Designing a minibinder against gamma-glutamylcyclotransferase

The target is a gamma-glutamylcyclotransferase from cyanobacteria (Cyanophyceae).

Target sequence: MCKIFVYGTLKPDESAYDKYCAPYVTQTEAAFMQGQLFHLPQGYPAMTAGDRWVTGALLTFHDESAITHIDQFEDYDPYRPAENNLYQRLLCPVFSHTQEPLGTAWAYLMSPHKVQAFGGIPVATGLWSRKRFPSI

Its site includes the stretch from His39 to Tyr44, a largely polar region from Gln72 to Leu86, a helix and loop from His113 to Ile121, and the tail from Arg130 to Ile136. The binder has 68 residues.

Starting design: SEWKRINRELWKLLDENDVVVKAYEGELDDINGRPIEIKYSDGTPVPPELDAELREMIKEIAKLRAQQ

Here is the predicted structure of the unmutated complex.
Amino acid sequence: MCKIFVYGTLKPDESAYDKYCAPYVTQTEAAFMQGQLFHLPQGYPAMTAGDRWVTGALLTFHDESAITHIDQFEDYDPYRPAENNLYQRLLCPVFSHTQEPLGTAWAYLMSPHKVQAFGGIPVATGLWSRKRFPSI
Amino acid sequence: SEWKRINRELWKLLDENDVVVKAYEGELDDINGRPIEIKYSDGTPVPPELDAELREMIKEIAKLRAQQ
């Protein structure tokens, strides 16, 4: 069993969920993580470390192999030097909408330096959606 | 995914050349249509060939993402 916090295209109501998450997920719930959320000009979000609230979903998977599958989607390789990955994969605390602890989950975070270099724009609400940021 | 892989290659180019992308505020809520500026980290303009190359990569990432 493993748990992954998603805040972008892998969320249950977003485009990548049906292909990459739904076949393997056993439970979903609304969840929140401390960080800071950005939209990148390339058309997808990134979360940095921080003390703001980021809205997402906590996905529970039956099998630990789910993390390998999601790593492939995020193009994350644990054997690659960290600076050469877009994201770092970290275990982070997750919370309910009333800020009660839900335990820890894996999350994909981007360093502030990379977000700045890509020209990331803060998402003040902490909630990213494709509806607000439609593709061309 | 393919567009995230190409985006990792874009990151390498930005980092290796000390280049940053800056997205300006626009009238649209869709950041994909916003004007961008590409400069060295000290604020000086990059050569036009490098500017064009980086913009093509950004456009390709956005195009591939829209197809998914």
């Amino acid at each position: 069993m493993c748990k992954i916090f998603v805040y972008g295209t892998l969320k249950p109501d977003e485009s990548a969920y049906d292909k990459y998450c739904a076949p393997y997920v056993t439970q979903t719930e609304a969840a929140f993580m401390q960080g800071q959320l950005f939209h990148l000009p390339q058309g997808y979000p990134a979360m940095t470390a921080g003390d703001r609230w980021v809205t997402g979903a906590l996905l529970t998977f039956h099998d630990e192999s789910a993390i390998t599958h999601i790593d492939q989607f995020e193009d994350y390789d644990p054997y690659r030097p960290a600076e050469n990955n877009l994201y770092q994969r970290l275990l982070c605390p997750v919370f309910s909408h009333t800020q009660e602890p839900l335990g820890t989950a894996w999350a994909y975070l981007m360093s502030p330096h990379k977000v700045q270099a890509f020209g990331g724009i803060p998402v003040a609400t902490g909630l990213w959606s494709r509806k607000r940021f439609p593709s061309i | 995914s393919e567009w995230k892989r190409i985006n990792r290659e874009l990151w390498k180019l930005l980092d290796e050349n000390d280049v940053v992308v800056k997205a300006y505020e626009g009238e649209l809520d869709d950041i994909n249509g916003r004007p961008i500026e590409i400069k060295y980290s000290d604020g000086t303009p990059v050569p036009p060939e490098l500017d064009a190359e980086l913009r093509e990569m950004i456009k390709e990432i956005a195009k591939l993402r829209a197809q998914q």

All structures and outcomes here are computed, not measured, and real binding may differ. Each mutant is built from and compared with the incumbent, the best design so far. Residues belong to the binder unless marked as the target's.

1. With N7Q and R34Y in place, the binder is predicted to bind better. In the first helix, the longer Gln7 keeps the hydrogen bonds to target Gln42 and Tyr44 and adds packing against the former. In a loop, Tyr34 touches target Pro41 as well as Ile121, nonpolar partners suited to a ring. Either change may help, and both are kept.

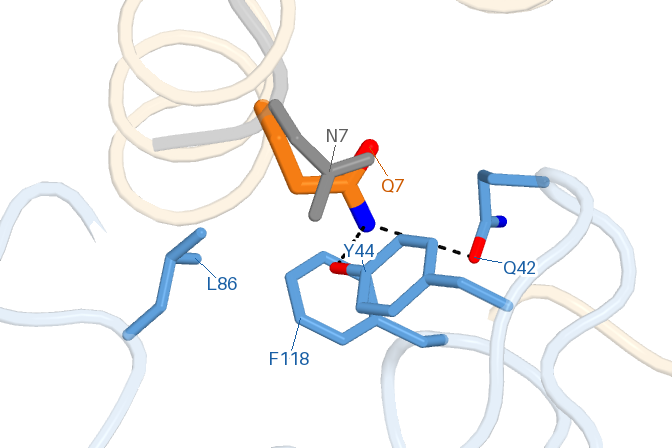
N7Q, with the old side chain gray, the new one orange, and target Gln42, Tyr44, Leu86 and Phe118 blue. Here and below, any dashes link polar atoms that lie close in one sampled model; the description keeps to bonds found in a majority of the models.

2. K4R and L14A are expected to weaken the complex greatly. In the incumbent's first helix, Lys4 forms a salt bridge with target Glu74, and Leu14 covers target Ala117 and Phe118. Alanine may leave that patch bare, but the mutant cannot be placed reliably enough to tell. The incumbent stays.

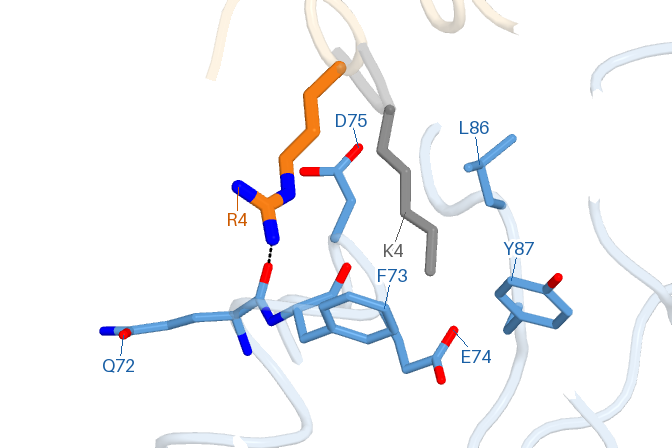
K4R, with target Glu74, Asp75 and Leu86.

3. When you put Q7N and Y34Q into the binder, predicted affinity falls. Asn7 still hydrogen-bonds to target Gln42 and Tyr44 but packs less widely, while Gln34 leaves target Pro41 and Ile121 and only grazes the tail. Lost packing is the likely cost, and neither change is kept.

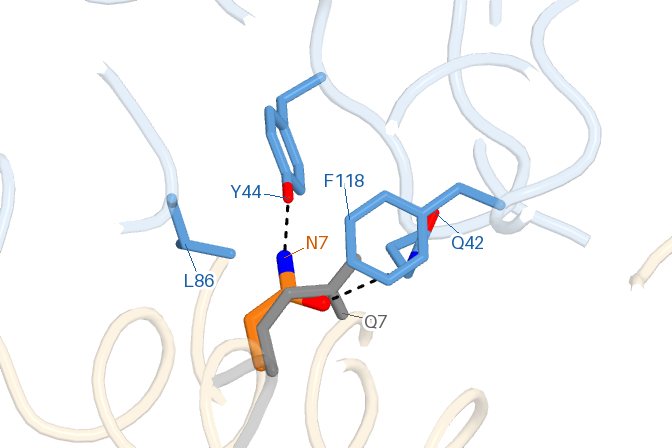
Q7N, with target Gln42, Tyr44 and Phe118.

4. With K4Y and A66D, modelled binding improves. Tyr4 gives up the salt bridge to target Glu74 and rests only on target Asp75. In the second helix, Asp66 pairs with target Arg130, where alanine made no lasting contact. This charge match may outweigh the loss, and both changes carry forward.

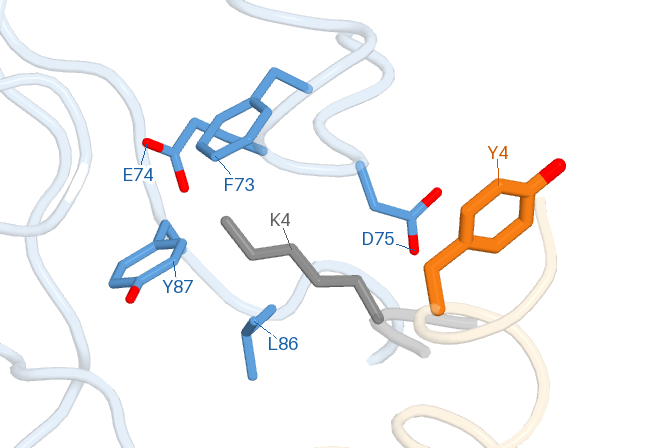
K4Y, with target Glu74, Asp75 and Leu86.

5. V21S and Y34V are expected to weaken the complex sharply. On the first strand, Ser21 keeps the backbone pairing with target Ala117 and Gly119 and adds hydrogen bonds, but loses valine's packing on target Phe118. Val34 loses target His39, Ile121 and Pro134. Extra polar contacts apparently cannot replace this packing, and the incumbent stands.

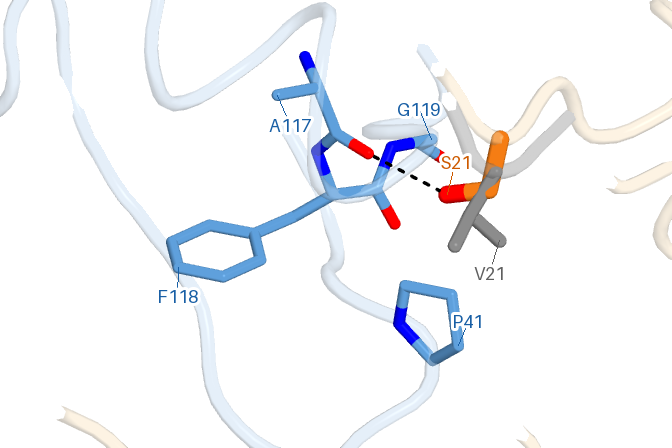
V21S, with target Ala117, Phe118 and Gly119.

6. When you introduce D15K and Q68L, predicted affinity rises. In the first helix, Asp15 sits near the like charge of target Glu83, whereas Lys15 lies against that residue and hydrogen-bonds to target Asn84. Terminal Leu68 retains target Phe73 but loses target Tyr20. Relief of repulsion plausibly contributes, and this mutant becomes the incumbent.

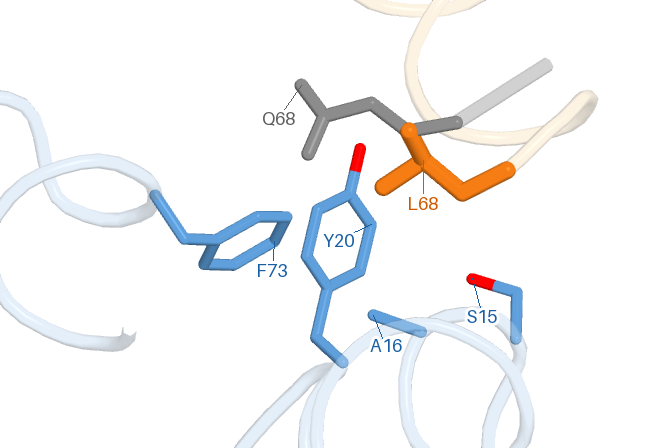
Q68L, with target Tyr20 and Phe73.

7. With L14R and L68A in place, the binder is predicted to bind far worse. The changes remove leucines that meet target Phe118 and Phe73, respectively. A charged or tiny side chain may suit these rings poorly, though no dependable model of the complex emerges. Both are dropped.

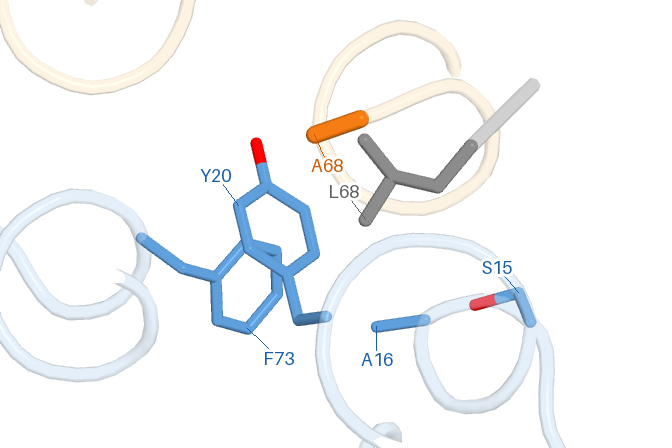
L68A, with target Tyr20 and Phe73.

8. Q7M and R65E are expected to weaken the complex greatly. Met7 offers packing but loses the hydrogen bonds to target Gln42 and Tyr44. In the second helix, Glu65 trades contacts with target Thr9 and Tyr44 for a salt bridge to target Arg130, seemingly too little compensation. The incumbent stays.

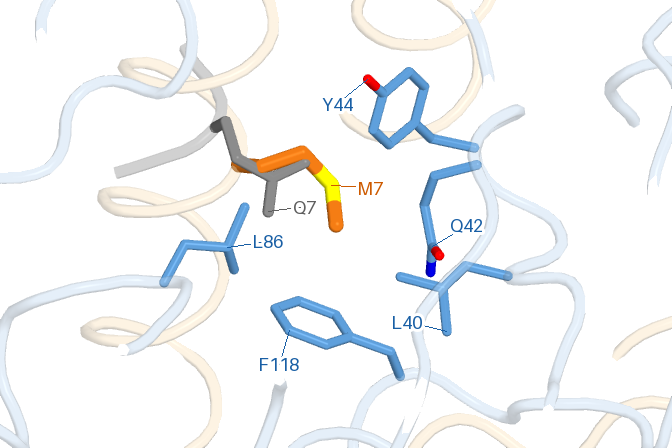
Q7M, with target Gln42, Tyr44 and Phe118.

9. When you put in R8M and K59S, predicted affinity drops. In the first helix, Met8 exchanges the salt bridge to target Asp75 for packing along target Asn84 to Leu86. In the second, the short Ser59 no longer reaches target Ile136. Either loss could matter, and neither change is kept.

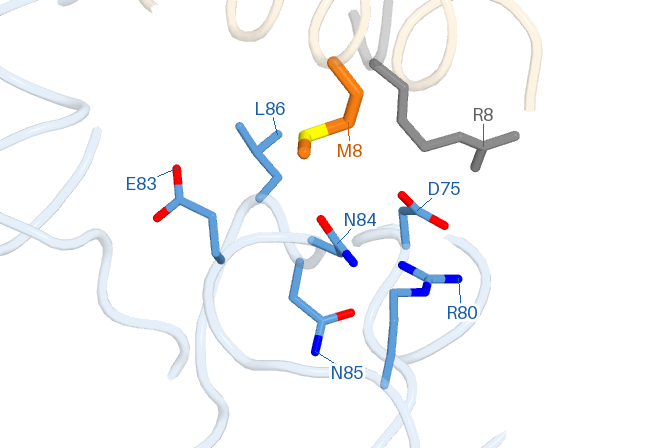
R8M, with target Asp75, Asn84, Asn85 and Leu86.

10. With Y4K and A23M in place, the binder is predicted to bind better. The restored Lys4 keeps target Asp75, adds target Phe73 and hydrogen-bonds to the backbone of target Gln72. On the first strand, Ala23 touches only target Ile121, while flexible Met23 also reaches target His39, Leu40 and Pro41, probably filling spare room. Both carry forward.

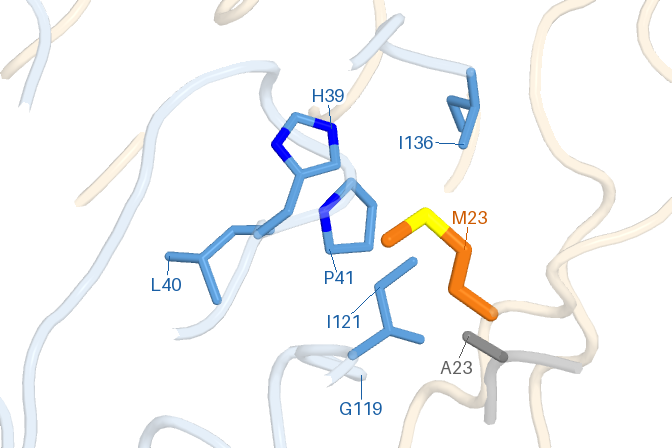
A23M, with target His39, Leu40, Pro41 and Ile121.

11. Q7M and L68I are expected to weaken the complex. Met7 again sacrifices the hydrogen bonds to target Gln42 and Tyr44, suggesting that wider packing is no substitute for an amide. However, Ile68 also moves from target Phe73 to target Ser15 and Ala16, so the cause is not isolated. The incumbent stands.

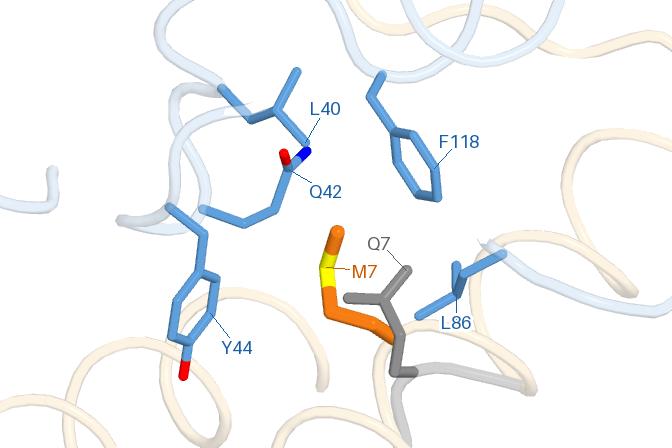
Q7M, with target Gln42, Tyr44 and Leu86.

12. When you put V20I and V21H into the first strand, predicted affinity falls steeply. Ile20 firms up a faint contact with target Ala117. His21 gains hydrogen bonds to target Gln42 and Phe118 but loses the backbone pairing with target Gly119, perhaps because its ring displaces the strand. Both are discarded.

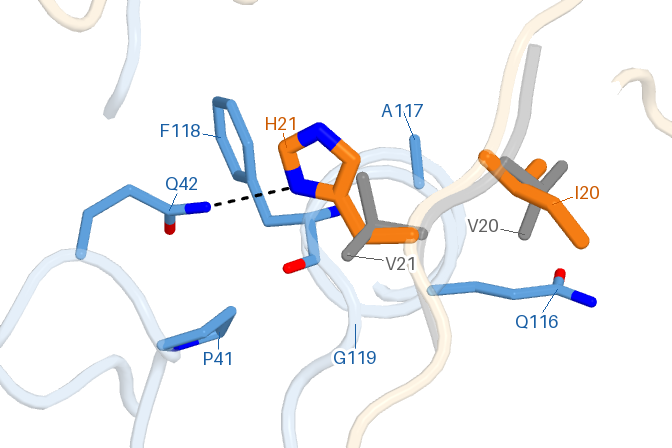
V21H and V20I, with target Gln42, Ala117, Phe118 and Gly119.

13. With K4Y and I36V, modelled binding worsens. Tyr4 keeps lysine's partners and adds a hydrogen bond to the backbone of target Phe73. On the second strand, the smaller Val36 holds target Ile136 but loses target Pro41. Since K4Y also appears in an improved mutant, suspicion leans toward Val36. Neither is kept.

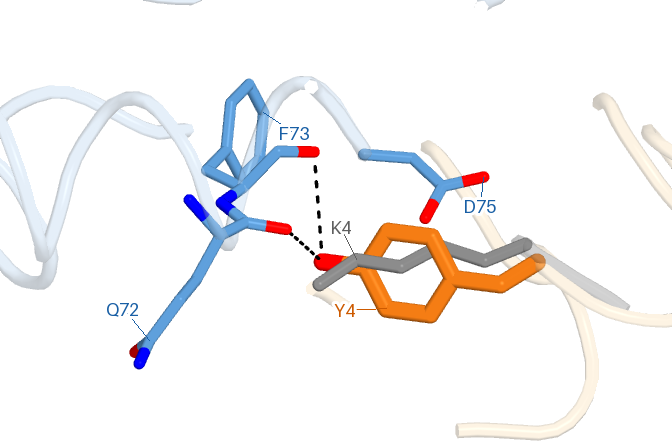
K4Y, with target Gln72, Phe73 and Asp75.

14. G33H and Y34W are expected to weaken the complex. His33 settles against target Ser135 and Ile136, which glycine only brushes, and Trp34 adds target Phe133 to tyrosine's partners. These richer loop contacts do not explain the result. The incumbent stays.

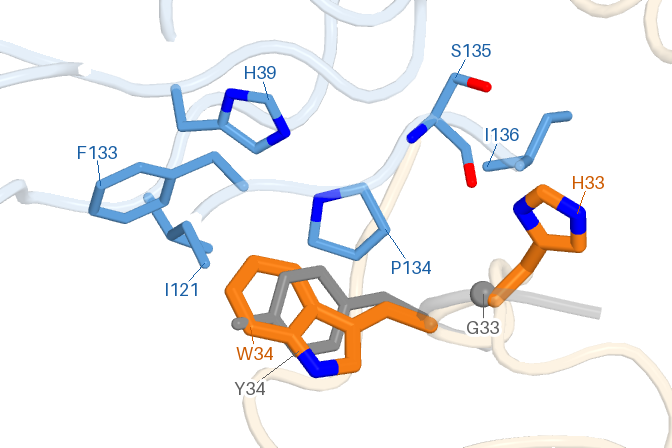
Y34W and G33H, with target His39, Ile121 and Phe133 to Ile136.

15. When you introduce W11N and G33Q, predicted affinity falls. In the first helix, Trp11 spans target Glu83, His113, Lys114 and Phe118, but Asn11 reaches only the last. Gln33, like glycine, hardly meets the target. Losing the broad ring is the likelier cause, and both changes are dropped.

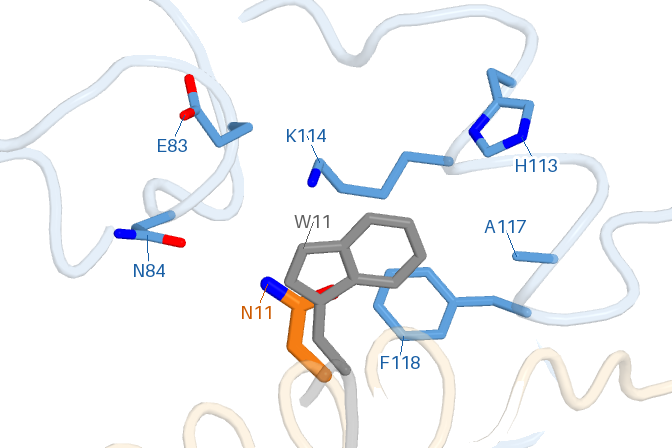
W11N, with target Glu83, His113, Lys114 and Phe118.

16. With N32M and I36L in place, the binder is predicted to bind far worse. Loop position 32 remains peripheral, while Leu36 keeps target Pro41 but loses target Ile136, so side-chain branching may matter. Ser1 gains contacts as Trp3 and Lys4 lose some, but this also happens in the milder mutant 11, leaving the size of the drop unexplained. The incumbent stands.

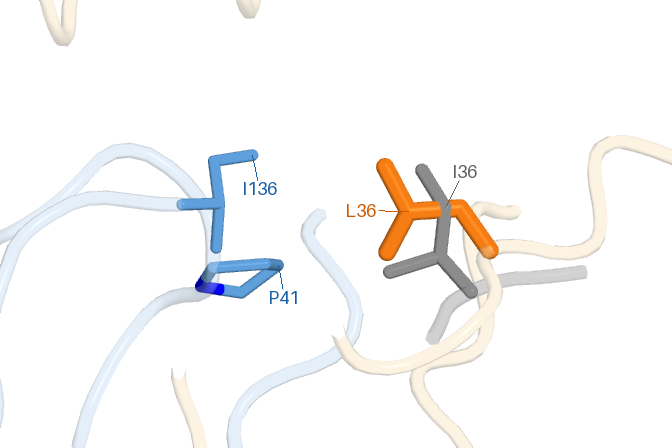
I36L, with target Pro41 and Ile136.

17. M23Q and Y40K are expected to weaken the complex. Gln23 hydrogen-bonds to the target backbone at His39 and Gly119 but loses packing on target His39 and Leu40, hinting that a nonpolar chain fits better. Position 40, on the second strand, has no lasting target contact either way, though it could affect the fold. Neither change is kept.

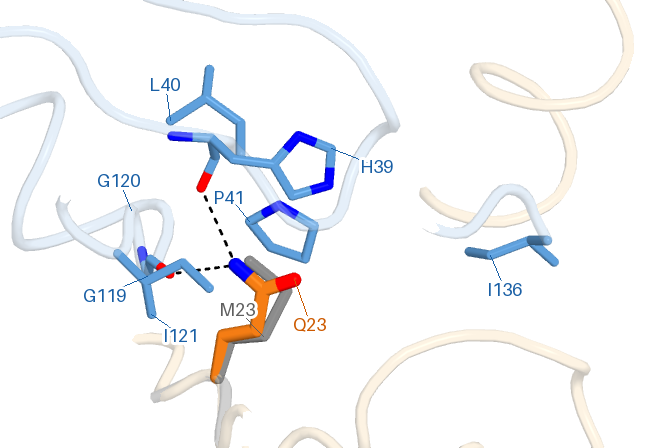
M23Q, with target His39, Leu40 and Gly119.

18. When you put W11Y and V21F into the binder, predicted affinity falls sharply. Tyr11 hydrogen-bonds to target His113 but loses tryptophan's packing and hydrogen bond at target Glu83. Phe21 preserves the backbone pairing yet no longer packs against target Gly119, possibly because it is too bulky. Both are discarded.

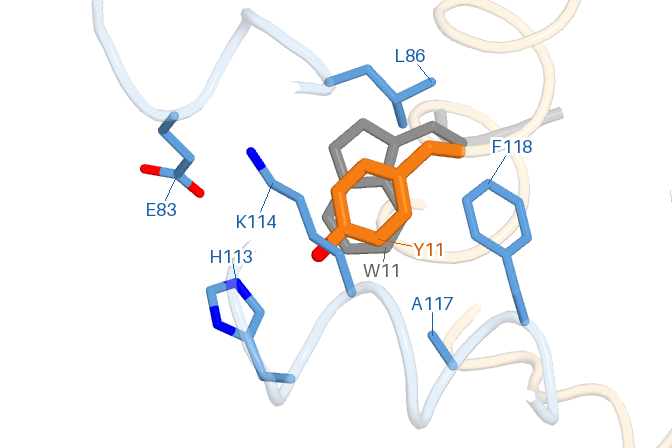
W11Y, with target Glu83, His113 and Phe118.

The best design overall is mutant 10, predicted to bind far better than the start. It carries N7Q, D15K, A23M, R34Y, A66D and Q68L, with position 4 back at lysine.

Final design: SEWKRIQRELWKLLKENDVVVKMYEGELDDINGYPIEIKYSDGTPVPPELDAELREMIKEIAKLRDQL

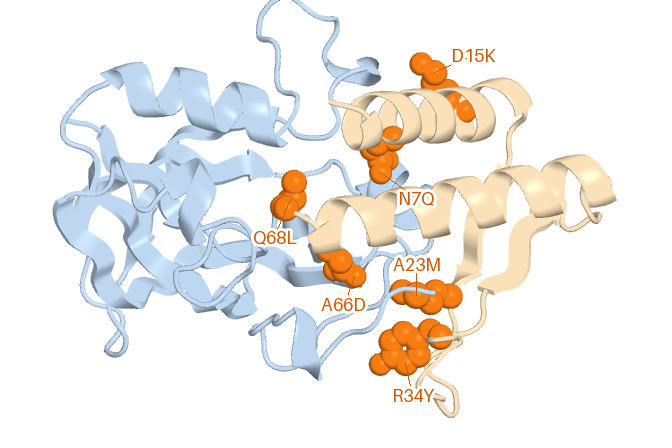
The final complex, with the target pale blue, the binder pale orange and side chains that differ from the start as orange spheres.

Because the changes come in pairs, the preferences at single positions are inferences. The predictions favor close nonpolar packing: Trp11, Leu14 and a compact Val21 around target Phe118, a long Met23 and an aromatic Tyr34 against target His39 and Ile121, and Ile36 bridging target Pro41 and Ile136. Leu68 adds a contact with target Phe73.

Around this packing, they favor matched polar groups: an amide at position 7 for target Gln42 and Tyr44, backbone pairing from position 21 to target Ala117 and Gly119, and Arg65 for target Thr9. They also favor complementary charges, with Arg8, Lys15 and Asp66 facing target Asp75, Glu83 and Arg130, respectively.

The predictions argue against methionine at 7, smaller residues at 11, tiny or charged ones at 14, polar or bulky ones at 21, and reshaping Ile36. Above all, they favor adding contacts while preserving the packing and hydrogen bonds at the heart of the interface.